User: The site in question sits on a DUF4160 domain-containing protein from Granulicella, and it poses a mixed problem: oily and acidic side chains share one helix, next to a strand and loops. What must a nanobody bring to cover all of that? Here are the two chains, each numbered straight through from its first residue.
Target sequence: MPTILRFRGFNIMVFTDDHEPAHIHARGRGVQAVFLLNCAGGPVLLQRSEGTTVAEEAALARFITENRAILCEAWEELHGHTRSA
Starting nanobody: QVQLQESGGGLVQPGGSLRLSCAASGFTSDFLFMRWYRQAPGEEREFVAFIIGIDGGTNYADSVKGRFTISRDNGKNTLYLQMNSLKPEDTAVYFCVARALGRPASWGQGTQVTVSS

Modelled complex:
């Protein structure tokens, strides 16, 4: 899973072998959260978390939303090229 | 202002190898997307390979899988394409493209690769 961005000790990662819909994994400091990216439209949504605080989850969601265009581009490049053969 | 300079092109026999380099200068921000494209005479430009993200996830066009390897150095300012088992159909001008966060993509000038017996 490539790390696309880093944010406050979290690796913001695109899941390469997932089915739709697109997910973002945030992992760091022994904790993690998974967000639904909603590239076709709609909000970034927390899907699950392990060990993160509410404040961390809110900051992550905001950061992922601010960078959604680049994260969605990364997801499409990784999954679009895999499917086109 | 990012400038990209390709090198390493040349004339090679079928089955040979070349290593292309793409050096970035100017702005030193991390590039999130780095790609190689190629264009043969009279053809549209085609995707060859990319390396993406901080950890360097990769993917390749089917026509080059198993023969070409994209990589970059620790500074992430230099992109490489190792081209093995070259074929005449690999003859093209090869371009590197890089994009940093919040910036438009930058294109290199291209380097000619010619594979001919």
């Amino acid at each position: 899973m490539p790390t696309i961005l880093r944010f406050r000790g979290f690796n913001i990662m695109v899941f390469t072998d997932d089915h739709e819909p697109a997910h973002i994994h945030a992992r760091g400091r022994g904790v993690q959260a998974v967000f639904l990216l909603n590239c076709a439209g709609g909000p970034v949504l927390l899907q699950r978390s392990e060990g993160t605080t509410v404040a961390e989850e809110a900051a992550l969601a905001r950061f992922i939303t601010e960078n959604r265009a680049i994260l969605c581009e990364a997801w499409e490049e990784l999954h679009g090229h895999t499917r086109s053969a | 202002q990012v400038q990209l300079q390709e090198s390493g092109g040349g004339l090679v026999q079928p089955g040979g190898s070349l290593r292309l380099s793409c050096a970035a200068s100017g702005f030193t921000s991390d590039f999130l997307f780095m790609r190689w494209y190629r264009q043969a005479p009279g053809e549209e430009r085609e995707f060859v390979a990319f390396i993406i993200g901080i950890d360097g996830g990769t993917n390749y066009a089917d026509s080059v899988k198993g023969r070409f390897t994209i990589s970059r150095d620790n500074g992430k300012n230099t992109l490489y394409l190792q081209m093995n088992s070259l074929k005449p159909e690999d003859t093209a001008v090869y371009f590197c493209v890089a994009r940093a966060l919040g910036r438009p993509a930058s294109w290199g000038q291209g380097t000619q690769v010619t594979v001919s017996s």

Expert: In general, nonpolar side chains for the oily parts, and positive charge or hydrogen bonding for the acidic and polar ones. The modelled site combines the target's helix residues A69, I70, E73, A74, E77 and L78, its strand residues I4, L5 and R6, and its loop residues P2, T3 and T16. The starting nanobody has no dependable modelled placement, so its contacts can't be read. Structures and binding effects alike are computed estimates, and only experiments could confirm them.

User: The first design makes four replacements: L32→F in CDR1, plus R99→K, L101→F and A105→G in CDR3. How does it fare against the start?

Expert: It comes out plainly ahead in the prediction, so all four replacements are kept and this design becomes the parent. Its placement can now be read. F32 lies against target E73 and A74, and F101 against target I70. K99 packs against target E73 and E77 and forms a salt bridge with E73. G105 makes no steady contact. Aromatic and positive side chains plausibly suit an oily, acidic helix, but the four effects can't be separated.

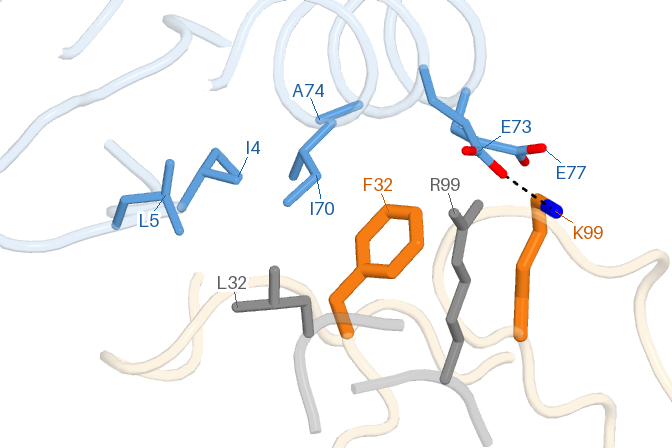
L32→F and R99→K, with the old side chains in gray, the new ones in orange and target residues including I70, E73, A74 and E77 in blue. In every panel, a dashed line is a polar contact in that particular model; the text goes by what most predictions agree on, which may be fewer bonds.

User: On that parent, the next design pairs D55→V in CDR2 with F101→R in CDR3. One removes a charge and the other adds one. What happens?

Expert: The pair is predicted to be neutral, so the parent keeps D55 and F101. In the parent, D55 packs against target P2 and T3, and its side chain hydrogen-bonds to T3. V55 gives up those bonds and packs against target T3, I4, L5 and R6 instead. R101 still packs against target I70 and adds E73. The binder also shifts, and I54 loses its backbone pairing with target T3. Perhaps the gains and losses roughly cancel.

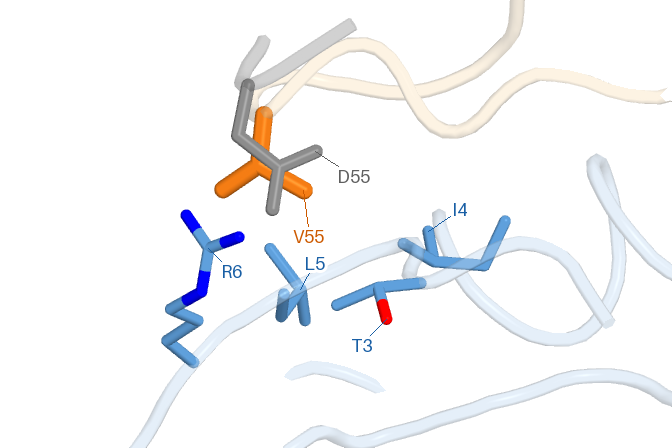
D55→V beside target T3, I4, L5 and R6, with the old binder laid onto the new pose.

User: Now a design with F33→I in CDR1, I52→V and D55→K in CDR2, and G102→T in CDR3. Better or worse?

Expert: Worse: it comes out behind in the prediction, and the parent is unchanged. There, F33 packs against target E77, I52 reaches target P2, I4 and L78, D55 bonds to T3, and the backbone of G102 hydrogen-bonds to target E73. The new design has no placement firm enough to show what replaces these contacts. The smaller side chains at 33 and 52 may cover less of the surface, though any of the four could be responsible.

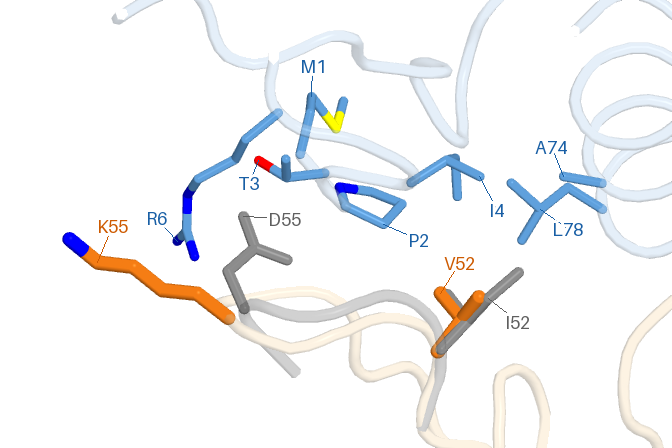
I52→V and D55→K, with the variant laid onto the earlier design's pose, near target P2, T3, I4 and L78.

User: Staying in CDR2, what about I54→P together with D55→A?

Expert: This design is predicted to be strongly beneficial, and with both replacements it is the new parent. I54 had paired with target T3 through its backbone and packed against T3, L5 and R6, whereas P54 touches only L5. A55 does more than D55 did: it packs against target T3, I4, L5 and R6, and its backbone hydrogen-bonds to I4 and R6. The binder shifts as well, bringing F32 onto target I70, F33 onto L78 and F50 onto P2, while K99 loses its packing on E73. A small, uncharged residue at 55 may let the loop sit closer to the strand, but the two replacements were never separated.

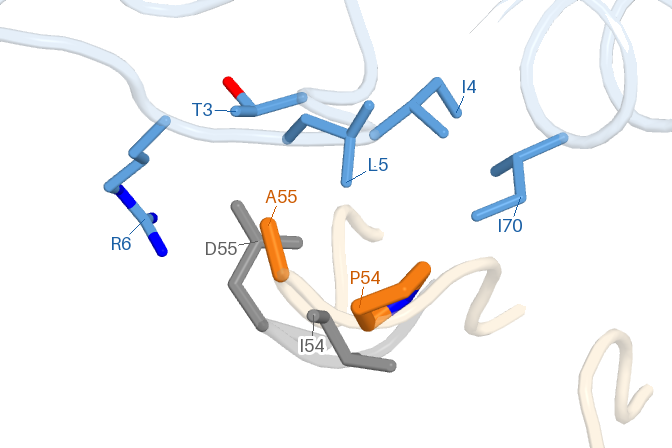
D55→A and I54→P beside target T3, I4, L5, R6 and I70, with the old binder laid onto the new pose.

User: Suppose that parent takes P54→V and T58→G in CDR2, with G102→H and R103→N in CDR3?

Expert: The prediction puts it far behind, so P54, T58, G102 and R103 all stay. In the parent, P54 packs against target L5, T58 grazes P2, the backbone of G102 hydrogen-bonds to target E73, and R103 lightly touches E73. None of this can be traced in the new design, whose placement is unreliable. Losing the positive charge of R103 near an acidic residue may contribute, but the blame can't be assigned.

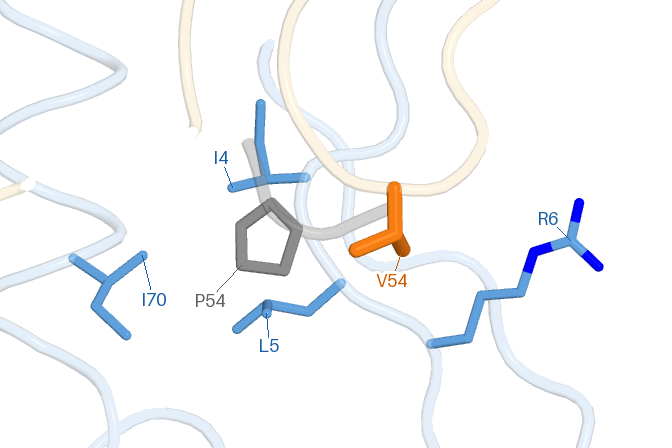
P54→V near target I4, L5, R6 and I70.

User: The next design has F31→I, F32→Y and M34→G in CDR1, and A100→E in CDR3. Does it gain anything?

Expert: Yes, it comes out plainly ahead, and all four replacements pass into the new parent. The clearest change is at 32. The side chain of Y32 hydrogen-bonds to the backbone of target I70 and A74 while still packing against E73 and A74, though it gives up F32's packing on I70. Positions 31 and 34 make no steady contact before or after, and position 100 only grazes target E73 either way. Elsewhere P54 gains target I70, while F33 loses L78 and R35 loses a salt bridge with E77. Tyrosine probably helps by adding a polar group to an aromatic ring, though the design doesn't isolate it.

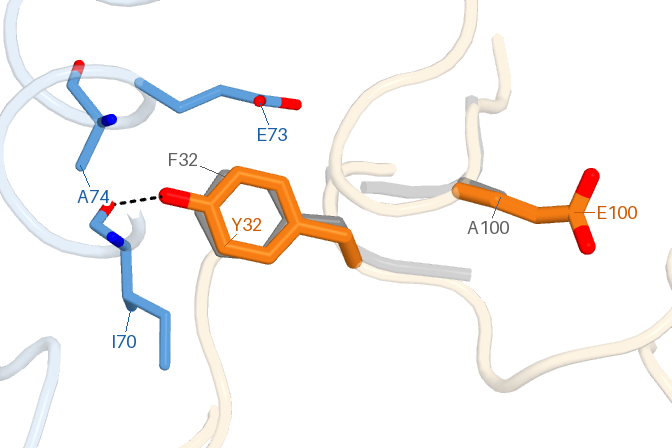
F32→Y and A100→E beside target I70, E73 and A74.

User: What if I31→F and Y32→F go back to phenylalanine, with E100→Q and F101→L in CDR3?

Expert: That is predicted to be deleterious, and the parent holds. F32 keeps the packing on target E73 and A74 but loses both hydrogen bonds to the target's backbone. L101 still packs against target I70 and E73 but no longer reaches A69. F31 makes no steady contact, just like I31, and Q100 grazes E73 much as E100 did. The missing polar group at 32 is a likely part of the loss, with F101→L a possible partner.

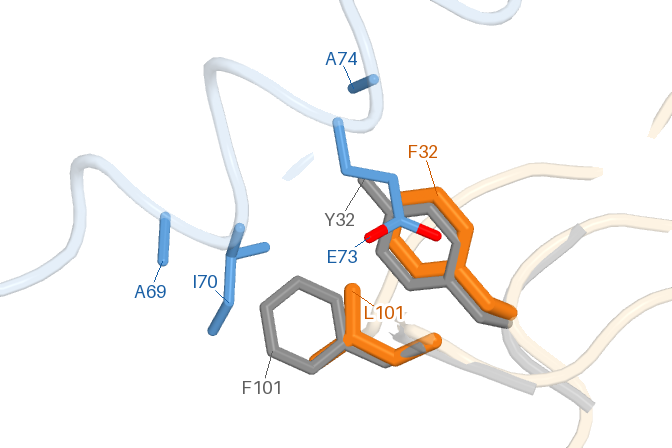
Y32→F and F101→L near target A69, I70, E73 and A74.

User: Next come F33→L in CDR1 and G57→V, T58→V and N59→L in CDR2. Do more nonpolar side chains help?

Expert: Not here: the design falls far behind the parent, which stays as it was. In the parent, F33 packs against target E77, G57 pairs with target T3 backbone to backbone, T58 grazes P2 and N59 grazes T16. The new design has no trustworthy placement to compare. A side chain at 57, where glycine has none, may disturb the pairing with T3, but that remains one suspect among four.

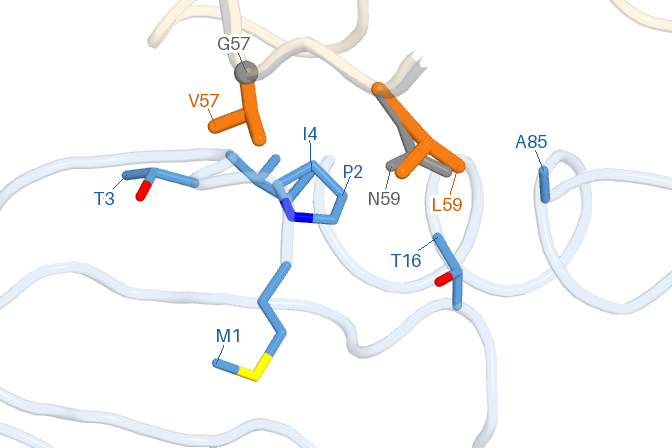
G57→V and N59→L, with the variant laid onto the earlier design's pose, near target P2, T3, I4 and T16.

User: And larger side chains: F50→W, A55→I and N59→V in CDR2, with R103→Y in CDR3?

Expert: This one also comes out behind, so nothing is carried forward. F50 packs against target P2, T16 and L78. W50 keeps only L78 of these and moves onto target H81 and T82. I55 touches the same four target residues as A55 but loses the backbone hydrogen bond with I4. V59 gains packing on target P2, and Y103 still just grazes E73. F33 picks up target L78 and Y37 picks up A85, while P54 loses I4. The added bulk may push the loop out of its preferred position.

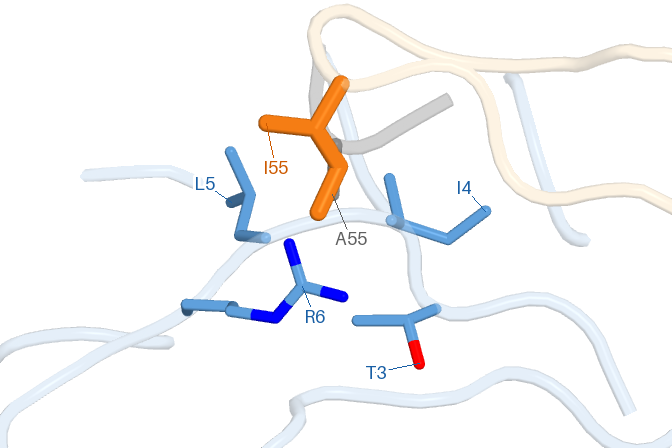
A55→I beside target T3, I4, L5 and R6.

User: Let's return to the helix. What do Y32→L in CDR1 and F101→Q in CDR3 do?

Expert: Together they are predicted to be strongly deleterious, and both original residues stay. L32 packs only against target I70, losing E73, A74 and the two hydrogen bonds to the target's backbone. Q101 also keeps only I70, where F101 had packed against A69, I70 and E73. F33 gains packing on target E73 and A74, evidently not enough to compensate. Leucine's side chain can't hydrogen-bond, which probably accounts for some of the drop.

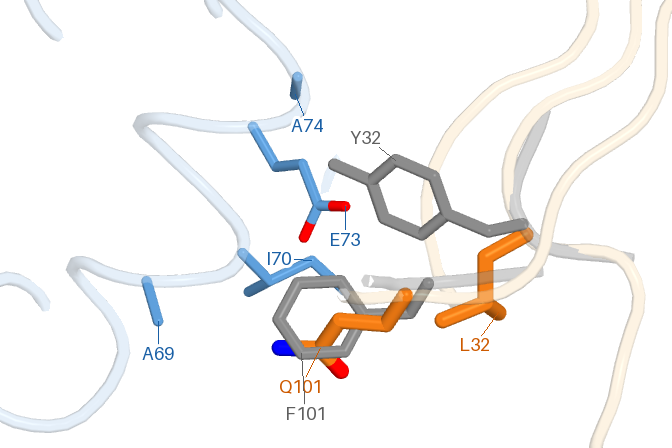
F101→Q and Y32→L near target A69, I70, E73 and A74.

User: How about F50→W again, this time with F101→T?

Expert: Far behind the parent, which is retained. Here W50 packs against the same target residues as F50: P2, T16 and L78. The visible losses lie elsewhere. T101 keeps only target E73, dropping A69 and I70, and I52 loses P2. A small, polar threonine probably covers the oily part of the helix poorly, though W50 isn't cleared of blame.

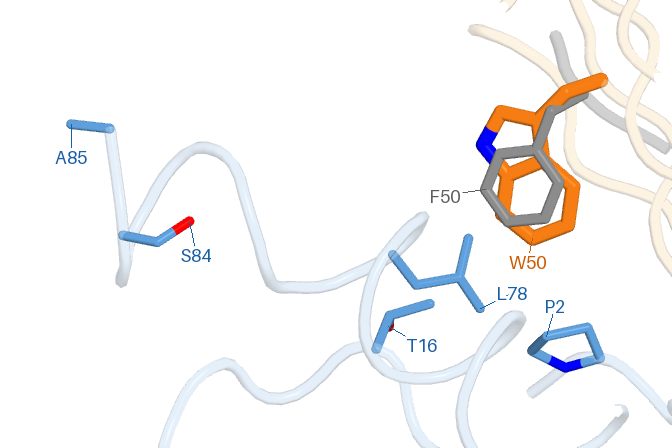
F50→W near target P2, T16 and L78.

User: What about Y32→H in CDR1 with F101→Y, G102→S and R103→V in CDR3?

Expert: A large loss is predicted, and none of the four is adopted. H32 packs only against target I70, without Y32's hydrogen bonds or its contacts with E73 and A74. Y101, by contrast, keeps target A69, I70 and E73, and its side chain adds a hydrogen bond to the backbone of I70. S102 keeps the backbone bond to E73, while V103 loses R103's light touch on that residue. The contacts point to position 32 more than to 101, but they can't settle it.

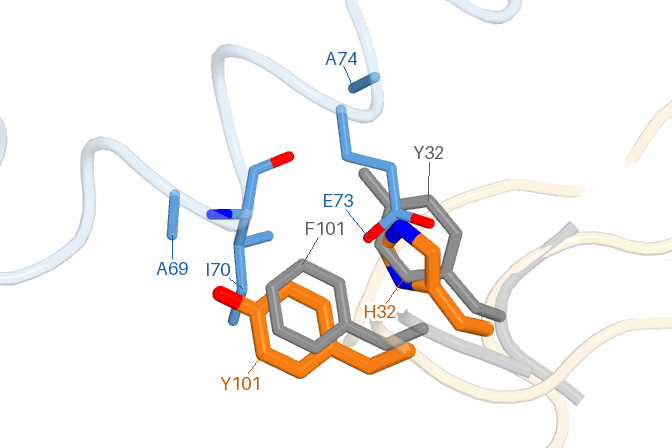
F101→Y and Y32→H beside target A69, I70, E73 and A74.

User: Now a more polar design: F33→Y and R35→K in CDR1, F50→E and N59→D in CDR2.

Expert: It is predicted to be deleterious, leaving the parent in place. E50 keeps target L78 but loses P2 and T16. Y33 still packs against target E77, K35 loses R35's light contact with E77 and L78, and D59 grazes M1 as well as T16. A negative charge at 50 seems a poor match for a largely nonpolar contact, though the other replacements may matter too.

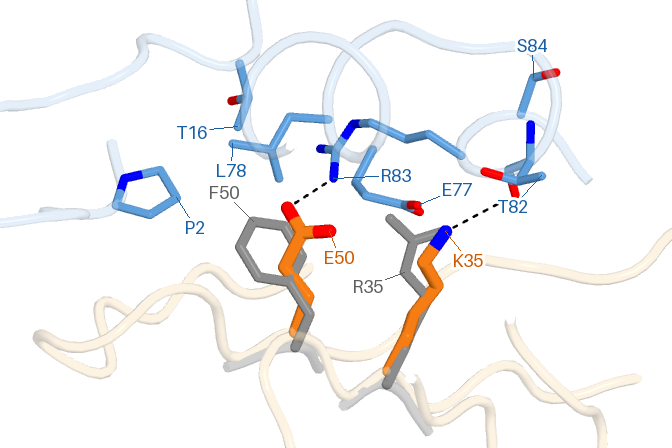
F50→E and R35→K near target P2, T16, E77 and L78.

User: Would tyrosine do better at both aromatic positions? This design has F50→Y and G57→P in CDR2, with F101→Y and R103→Q in CDR3.

Expert: No, it comes out far behind, and the parent remains. The contacts at stake are F50's with target P2, T16 and L78, G57's backbone pairing with T3, F101's packing on A69, I70 and E73, and R103's light touch on E73. The new design offers no reliable view of any of them. Proline limits backbone hydrogen bonding, so G57→P may be costly, but the tyrosines can't be judged separately.

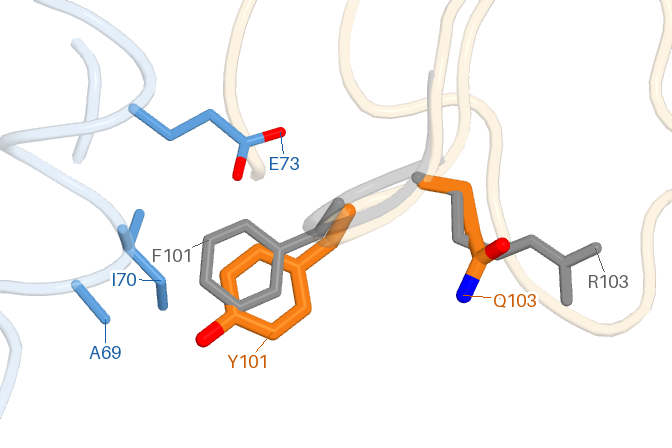
F101→Y and R103→Q, with the variant laid onto the earlier design's pose, near target A69, I70 and E73.

User: And four replacements within CDR2: F50→Y, I52→Q, A55→E and N59→A?

Expert: Strongly deleterious, according to the prediction, so CDR2 stays as it is. In the parent, I52 packs against target P2, I4, A74 and L78, and A55 packs along T3, I4, L5 and R6 while pairing with I4 through its backbone. F50 and N59 add the contacts already described. No dependable placement survives in the new design. Polar Q52 and charged E55 are probably ill suited to surroundings that favor nonpolar side chains.

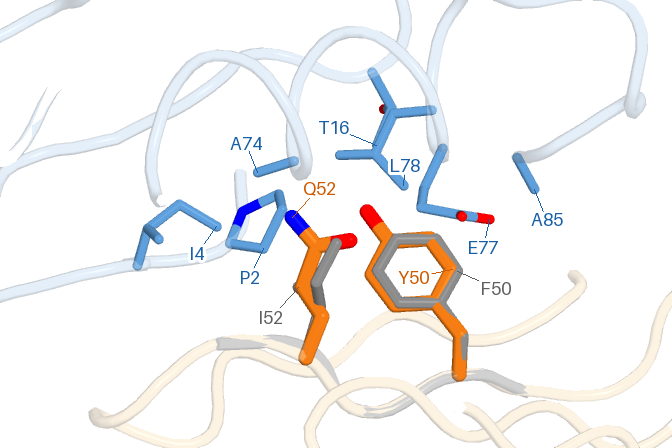
I52→Q and F50→Y, with the variant laid onto the earlier design's pose, near target P2, I4, T16, A74 and L78.

User: The next design has just two: G57→R in CDR2 and F101→G in CDR3.

Expert: The pair lands far behind, and G57 and F101 are kept. The parent relies on G57 for backbone pairing with target T3 and on F101 for packing against A69, I70 and E73. Neither contact can be confirmed in the new design. Glycine has no side chain to replace the ring at 101, a likely loss, while the share due to R57 is unknown.

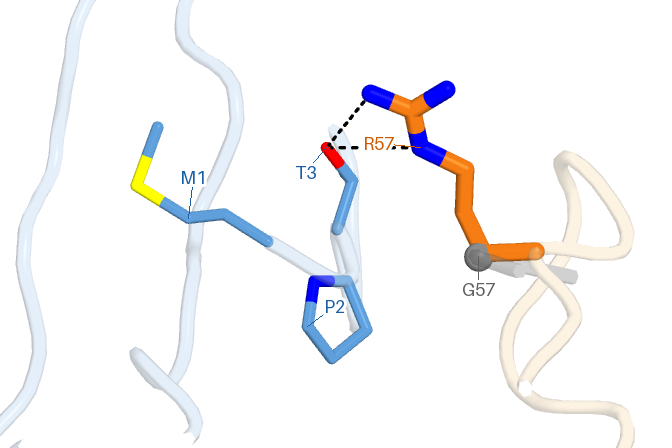
G57→R near target M1, P2 and T3.

User: What about a gentler pair in CDR2, F50→Y with G53→A?

Expert: Small as it looks, it is predicted to be far worse than the parent, which stands. Y50 keeps target P2 and L78 but loses T16. A53 grazes target I4 just as G53 did, and F33 even gains L78. These modest changes don't explain so large a drop.

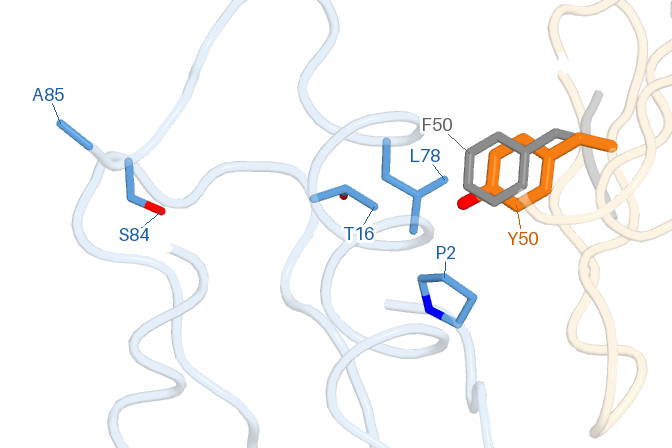
F50→Y near target P2, T16 and L78.

User: One more: F50→V in CDR2 with F101→K in CDR3.

Expert: It, too, comes out far behind, and neither replacement is taken up. F50's contacts with target P2, T16 and L78 and F101's with A69, I70 and E73 can't be followed, because the new placement is unreliable. Both positions lose an aromatic ring, which may leave the oily surface less well covered.

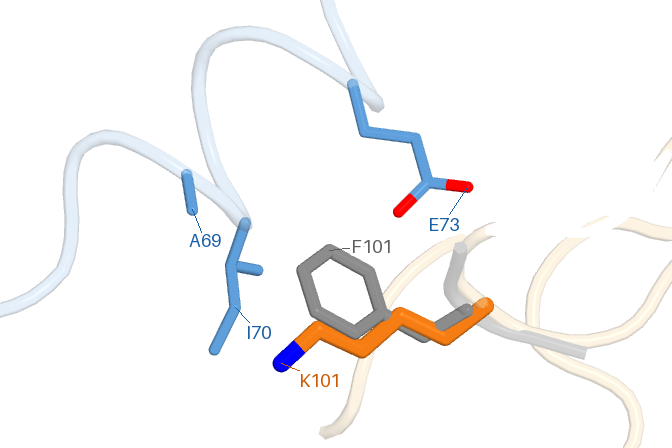
F101→K beside target A69, I70 and E73.

User: So which design finishes on top, and how does it compare with the start?

Expert: The best is the parent that gained F31→I, F32→Y, M34→G and A100→E, on top of the earlier R99→K, L101→F, A105→G, I54→P and D55→A. It is predicted to be far better than the starting nanobody, with a modelled interface of moderate confidence.
Final nanobody: QVQLQESGGGLVQPGGSLRLSCAASGFTSDIYFGRWYRQAPGEEREFVAFIIGPAGGTNYADSVKGRFTISRDNGKNTLYLQMNSLKPEDTAVYFCVAKEFGRPGSWGQGTQVTVSS

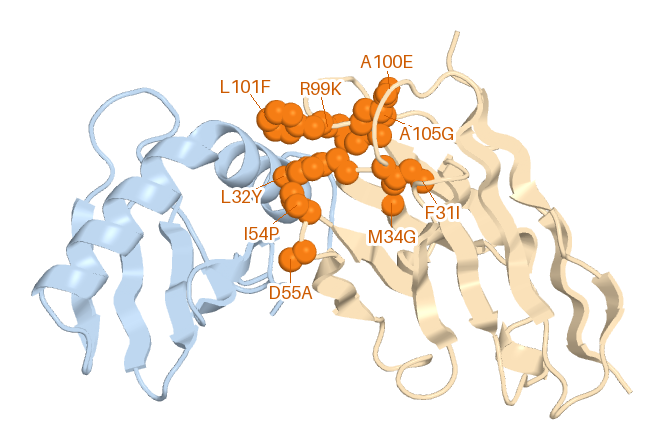
The whole final complex, with the target in pale blue, the binder in pale orange and the side chains that differ from the start as orange spheres.

User: What, then, does this target want from a binder?

Expert: Against the helix, the predictions favor an aromatic side chain at 32 that can also hydrogen-bond. Y32 does both, and the designs with F, L or H in its place all fall behind. At 101 they favor F, which covers target A69, I70 and E73. Designs with L, Q, T, G or K there lose ground, R was neutral in an earlier parent, and Y kept the contacts in one losing design, so its own effect is open. K99 supplies positive charge, with modelled salt bridges to target E73 and E77, though no design tests its removal.

Against the strand and loops, the predictions favor nonpolar side chains of the right size: F50 on target P2, T16 and L78, and I52 on P2, I4, A74 and L78. Every design that changes either one comes out behind, even with tyrosine or tryptophan at 50. P54 and A55 arrived together with a large predicted gain. Later designs with V54, I55 or E55 lose, always alongside other replacements.

G57 and G102 contribute through their backbones, to target T3 and E73 respectively, and are best left as glycine. What to avoid, then, is charge or extra bulk at 50 and 55, polar side chains at 52, any side chain at 57, and the loss of the ring at 32 or 101. Since most replacements were tried in groups, these are leanings for each position rather than proven rules.